# Antibody Fv variants against an HTH-type transcriptional regulator

Target, an HTH-type transcriptional regulator: MTAPNQPQQLASWEVAMIDSFVRAATLIGLPRSIGEIYGLLYCSPDPLTFDEIEARLGISRGSVSGGLKTLRQLGAVKLQYAPGSRKDHYVPELSMERLVRGFIADQFTPHLESSVERLDAIETELADEPDAARRQHASQRLNTLRTWRRRAEKLLPIVLAVLGGGRALLSKGEDSPANIV

Starting Fv (heavy chain HC and light chain LC, each numbered sequentially): VH: QVQLQESGPGLVKPSETLSLTCTVSGGSISGYFLSWIRQPPGKGLEWIGYISHNGRTTYNPSLKSRVTISVDTAKNQFSLNLNSVTAADTAVYYCARYSSGDYDDSDEDYEVVVWGQGTPVTVSS VL: DIVMTQSPLSLPVTPGEPASMSCRSSQSVLLRIAAANYDWYLQKPGQSPQLLIYLDSHRASGVSDRFSGSGSGTNFTLKISRVEAEDVGVYYCMQDFDSVYTFGPGTKVDIK

A model of the two together, with the target as the first chain:
Amino acid sequence: MTAPNQPQQLASWEVAMIDSFVRAATLIGLPRSIGEIYGLLYCSPDPLTFDEIEARLGISRGSVSGGLKTLRQLGAVKLQYAPGSRKDHYVPELSMERLVRGFIADQFTPHLESSVERLDAIETELADEPDAARRQHASQRLNTLRTWRRRAEKLLPIVLAVLGGGRALLSKGEDSPANIV
Amino acid sequence: QVQLQESGPGLVKPSETLSLTCTVSGGSISGYFLSWIRQPPGKGLEWIGYISHNGRTTYNPSLKSRVTISVDTAKNQFSLNLNSVTAADTAVYYCARYSSGDYDDSDEDYEVVVWGQGTPVTVSS
Amino acid sequence: DIVMTQSPLSLPVTPGEPASMSCRSSQSVLLRIAAANYDWYLQKPGQSPQLLIYLDSHRASGVSDRFSGSGSGTNFTLKISRVEAEDVGVYYCMQDFDSVYTFGPGTKVDIK
């Protein structure tokens, strides 16, 4: 006999699917709660409210609040209009291109942009190294790092184009024979 | 008006288990996060753990191997067991009930957290 | 292991003047993550802690609008617009990150 007003328990397949997203989140350095929230939303056929997420997962209010804020900042979760309710309802972003684009824009692009200043600061401090041989070796290593940074910066648009099925590259030539349905 | 009261022995011998009970009156424990916090003499607060409204437990990693939090819904109580205590476990122990949900729901019931009065526990031979 | 720090550890104040204190977490920020939230508690001498601010900036019920919280990431600030004598005590920040709560060491506020 089950109480009709109890929060629905997660089915075993839901637990397994959520666990897969938790493992993926942990692999890329995100908190477990991020994987739990996204995974739950991914499993759900309906948009969920904050309260439903909290009740289903049993994680703290701050973890739900912070996790949803982070997922929205990454573009991984969106708000959806829910007629007849004043509460916000959440749905997952399902486009891999938009997920990767949001992650790159939020997490990597600012670090790449600021890295020029850090490399310049290292070069300035290197001028104080009294041993000429050590200065020369370090300067060569610094130039290698500058090359690595430039290569990473140039690769990001290519990766995004591949994930979007080449749309970014093909937007200028709509009739490209490489375009696939 | 919701009130929490800790109860249990004030003196526990080293290597034994510390057992405390929090009794809630004027409100329910169902649908809330139920937490234990401690404060060693002259020191700051340390979170021990909570049990969520779906029964999921989460513990401070530094204490996890020794801690169990449980609920007795029929008595409107929740409990702390801390195994293998040492002098370092001497503290005032607090229970607390945290509300759940996105809190801006404009309900008259704004008690985000209610703390117990605290009960001193000494670990000594 | 997350280490919380608070600054200053001791804050002498004059009634009627503003006061400010901060809280910082050592949690890893390999990725820029806004997944943590902060609460602020006041423990008056001989009393249980009382909640002032939750979820970074929301005042608890019955808390004076003299108190405000703000910040982002791993750095959060509590401000008192006009200190009163009853504000004496130890102020603790608490981080909620990945369902683990971590308290700071406290800022002791005393009347100067």

All structures and binding outcomes here are computed, and none has been tested by experiment.

1. Mutating HC D to S at position 102, LC N to S at position 37 and LC Y to R at position 101 sharply decreases predicted affinity. The Fv adopts a different pose, with HC S102 hydrogen bonding to target D88 where the aspartate meets target F50 and D51. LC S37 loses the hydrogen bond to the target G66 backbone. LC R101 gives up packing on target S60 and sits near target R61, which may repel it. The starting design remains the baseline.

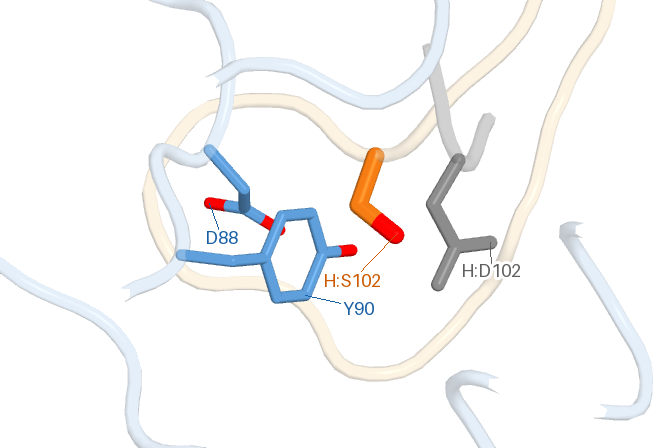
HC D to S at position 102, with the old binder laid onto the new pose, the old side chain gray, the new one orange and target D88 and Y90 blue. These views use one predicted model apiece and draw its polar contacts as dashes; the description keeps to bonds found in a majority of the models.

2. The variant with HC F to M at position 33, LC R to G at position 32, LC L to I at position 55 and LC D to H at position 96 is a far poorer predicted binder. LC H96 lacks the aspartate's hydrogen bonds to target S60, G62 and S63, suggesting that a ring fits this tight polar spot badly. HC M33 covers less of the target than phenylalanine, and LC I55 slips off target R61. LC G32 keeps the backbone bond to target Q107.

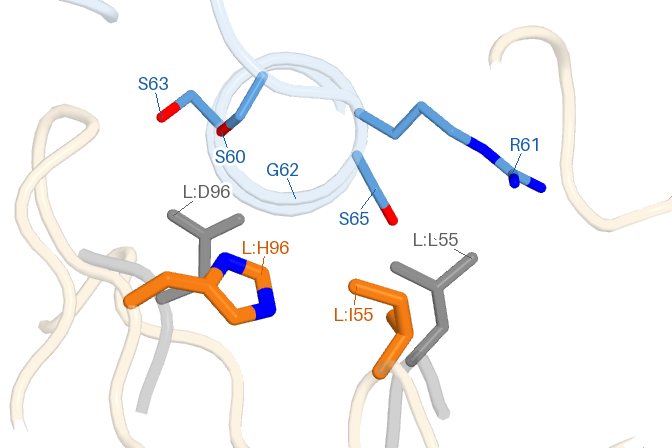
LC D to H at position 96 and L to I at position 55, with target S60, R61, G62 and S63.

3. With LC I to V at position 33 and LC A to I at position 36, computed binding is about unchanged. LC V33 trades target P31 for T70, L74 and Q107, apparently an even exchange, while LC position 36 makes no lasting contact either way. Neither mutation is kept.

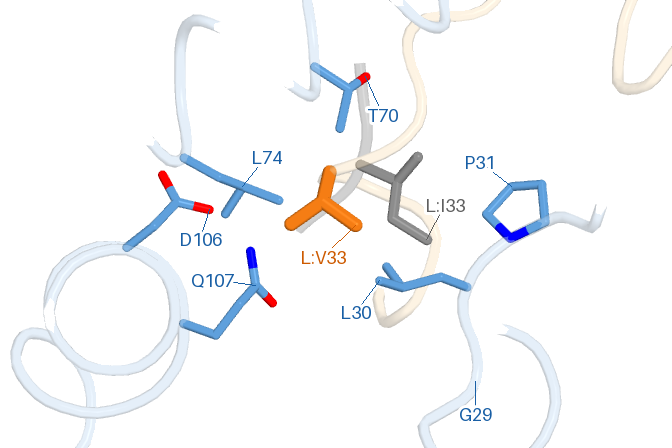
LC I to V at position 33, with target L30, P31, T70, L74 and Q107.

4. Combining HC T to N at position 58 with HC S to T at position 100 is predicted to boost binding. HC T100 rests against target E54, which serine only grazes, so the added methyl may help. HC N58 stays off the target. HC H53 gains a hydrogen bond to the target A55 backbone, but HC Y50 and D102 lose bonds, so contacts explain the gain only partly. This variant becomes the baseline.

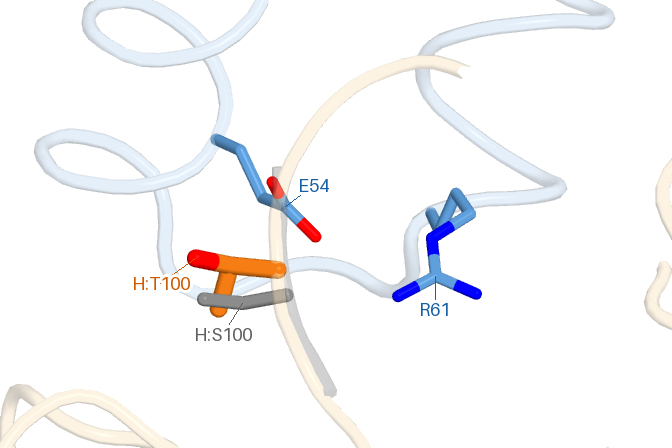
HC S to T at position 100, with target E54 and R61.

5. After HC R to S at position 56 and LC Y to L at position 101, the modelled interface deteriorates. HC R56 forms a salt bridge with target E36 and a hydrogen bond to the target L57 backbone, and the short, neutral serine does neither. LC L101 also loses the tyrosine's contact with target S60, so either mutation could be responsible.

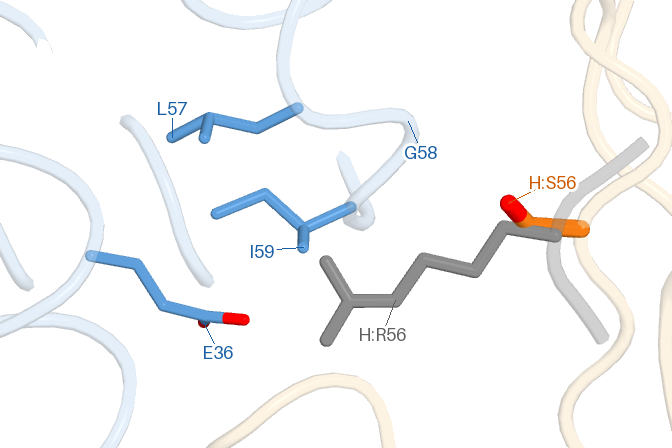
HC R to S at position 56, with target E36, L57 and G58.

6. HC Y to T at position 50, LC D to Y at position 98 and LC Y to H at position 101 send computed binding far down. LC Y98 still lies against target P31 but loses the hydrogen bonds to target R32 and S33, whose backbone probably favors a compact carboxylate. LC H101 only brushes target S60, and HC T50 gives up contacts that are already faint.

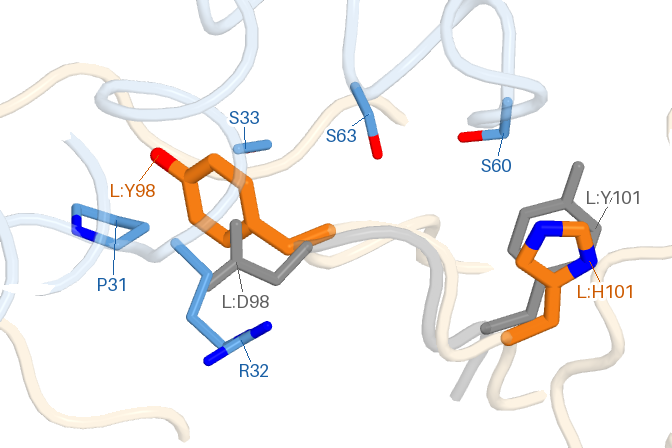
LC D to Y at position 98 and Y to H at position 101, with target P31, R32, S33 and S60.

7. With HC H to R at position 53, HC Y to D at position 103, LC L to F at position 31 and LC A to F at position 35, predicted affinity increases. HC R53 exchanges a hydrogen bond to target A55 for salt bridges with the acidic target D51 and E54. LC F35 loses a backbone bond to target T70 but covers target P31, I34, G66 and G67, where the glycines plausibly leave room for a ring. LC F31 picks up target I28 and F103, while HC D103 has no stable contact. Charge pairing and added packing may both contribute, and all four mutations enter the baseline.

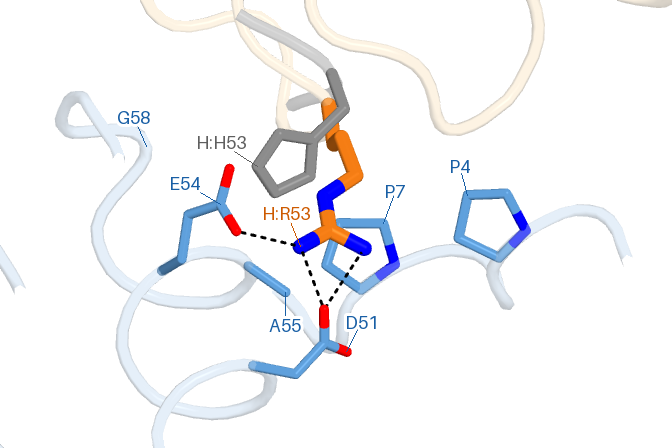
HC H to R at position 53, with target D51, E54 and A55.

8. HC E to L at position 111 and LC S to N at position 99 leave predicted affinity much the same. LC N99 preserves serine's hydrogen bonds to target S60 and S63 and adds contact with target I59, suggesting that either small polar residue serves. HC L111, like the glutamate, only skims target R61. The baseline stands.

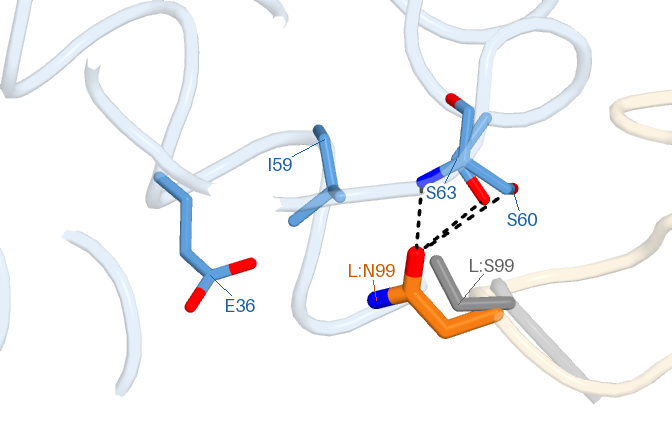
LC S to N at position 99, with target I59, S60 and S63.

9. Introducing HC D to W at position 104, HC S to W at position 106, HC D to W at position 109 and LC D to Y at position 98 is predicted to diminish binding greatly. The pose shifts, and of the tryptophans only HC W109 settles against the target, at F50. LC Y98 again replaces hydrogen bonds to target R32 and S33 with packing. The extra aromatic surface apparently does not compensate.

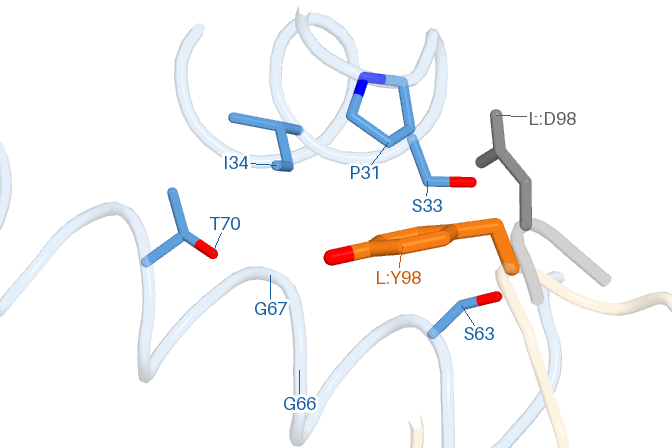
LC D to Y at position 98, with target P31, S33, I34 and S63.

10. HC S to P at position 30, HC R to Q at position 53, HC S to T at position 106 and LC D to T at position 98 give a much poorer predicted binder. Neutral HC Q53 loses the salt bridges to target D51 and E54, LC T98 loses the bonds to target R32 and S33, and the pose moves. These losses probably outweigh those at HC positions 30 and 106, which have little contact to lose.

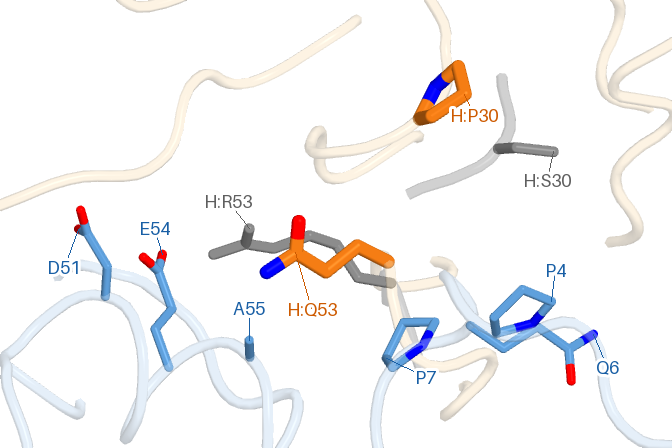
HC R to Q at position 53 and S to P at position 30, with target Q6, D51, E54 and A55.

11. With HC S to V at position 52, LC R to P at position 32 and LC Y to K at position 101, the modelled interface deteriorates severely. HC V52 stays against target G58, LC P32 loses only glancing contacts, and LC K101 scarcely reaches target S60. HC D109 also comes near the like-charged target D51. Losing the tyrosine ring or constraining the loop with proline may matter, but the contacts do not fully explain so large a drop.

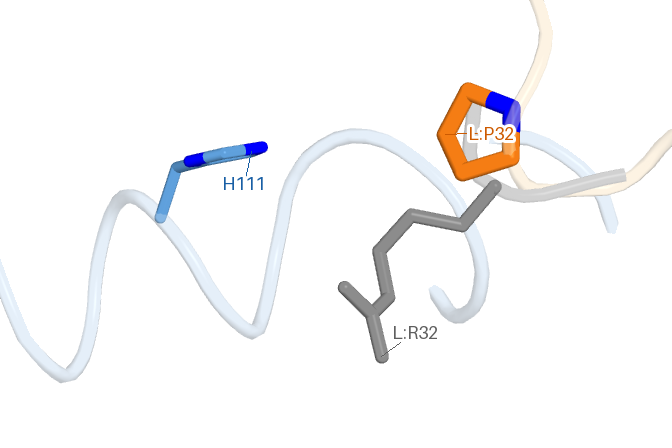
LC R to P at position 32, with target H111.

12. Following HC F to L at position 33, LC R to L at position 32 and LC F to I at position 97, computed binding goes down. HC L33 leaves target S60 and LC I97 leaves target P31, suggesting that smaller branched side chains cannot replace these rings. LC position 32 remains marginal to the interface.

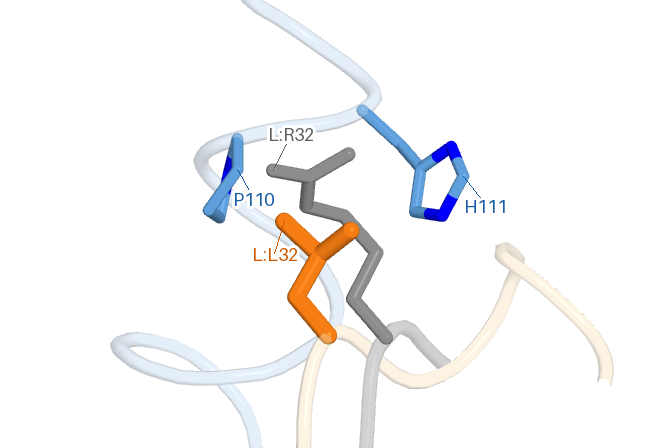
LC R to L at position 32, with target P110 and H111.

13. Mutating HC S to Y at position 30, HC R to H at position 53, LC D to T at position 56 and LC Y to T at position 101 decreases predicted affinity steeply. In a shifted pose, HC Y30 gains contacts with target N5 and Q6. However, HC H53 lacks the salt bridges to target D51 and E54, LC T56 loses the bridge to target K69, and LC T101 misses target S60.

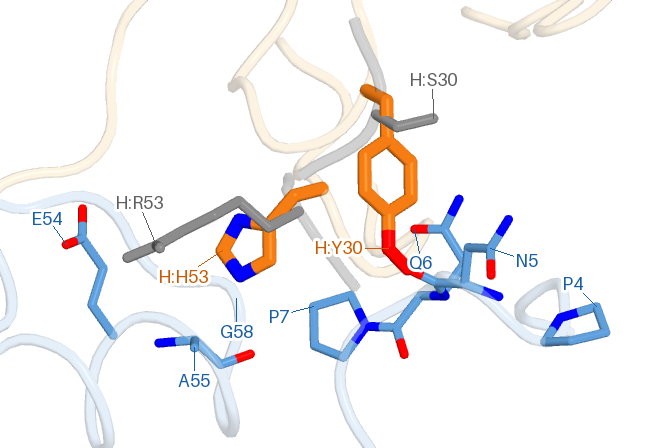
HC R to H at position 53 and S to Y at position 30, with target N5, Q6, E54 and A55.

14. The variant with HC T to G at position 100, HC E to L at position 111 and LC N to T at position 37 is a better predicted binder. HC G100 hydrogen bonds to target R61 through its backbone, and HC L111 now lies against that arginine. The same leucine hardly reaches it in variant 8, so glycine may make room. LC T37 keeps contact with target G62 without the bond to target G66, which thus seems dispensable. HC D103 now engages target F50 and S65. All three mutations are kept.

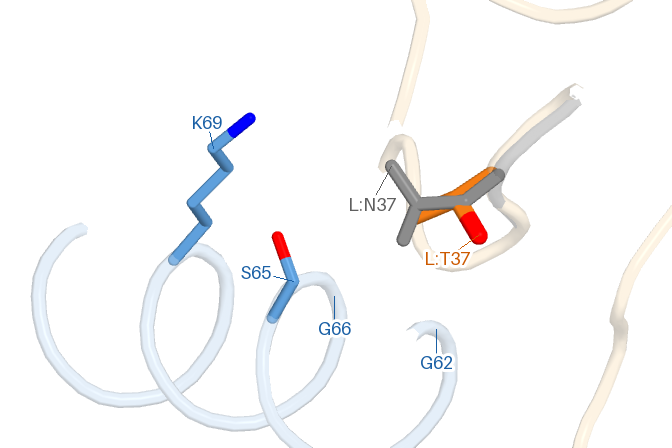
LC N to T at position 37, with target G62, S65, G66 and K69.

The best design combines variants 4, 7 and 14 and is a far better predicted binder than the start, with a confidently modelled interface: VH: QVQLQESGPGLVKPSETLSLTCTVSGGSISGYFLSWIRQPPGKGLEWIGYISRNGRTNYNPSLKSRVTISVDTAKNQFSLNLNSVTAADTAVYYCARYSGGDDDDSDEDYLVVVWGQGTPVTVSS VL: DIVMTQSPLSLPVTPGEPASMSCRSSQSVLFRIAFATYDWYLQKPGQSPQLLIYLDSHRASGVSDRFSGSGSGTNFTLKISRVEAEDVGVYYCMQDFDSVYTFGPGTKVDIK

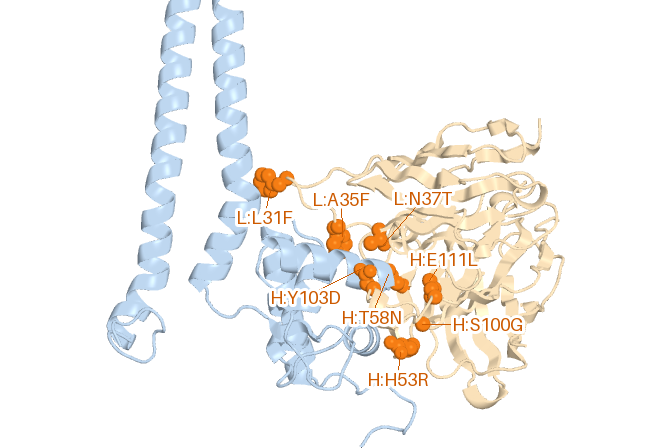
The final complex, with the target pale blue, the binder pale orange and side chains that differ from the start as orange spheres.

Because every variant carries several mutations, preferences at single positions are inferences. The predictions favor small polar side chains at the core: LC D96 and S99 (or N99) bonding around target S60 to S63, and LC D98 at target R32 and S33. They also favor positive charge opposite the target's acids, with HC R53 at target D51 and E54, and HC R56 at target E36.

Around these, the models prefer aromatic packing, with HC F33 and LC Y101 on target S60, and LC F35 and F97 on target P31. Glycine at HC position 100 with leucine at 111 appears to suit target R61. The predictions argue against removing the HC arginines, substituting the aspartates at LC positions 96 and 98, replacing LC Y101, or loading peripheral loop positions with tryptophan.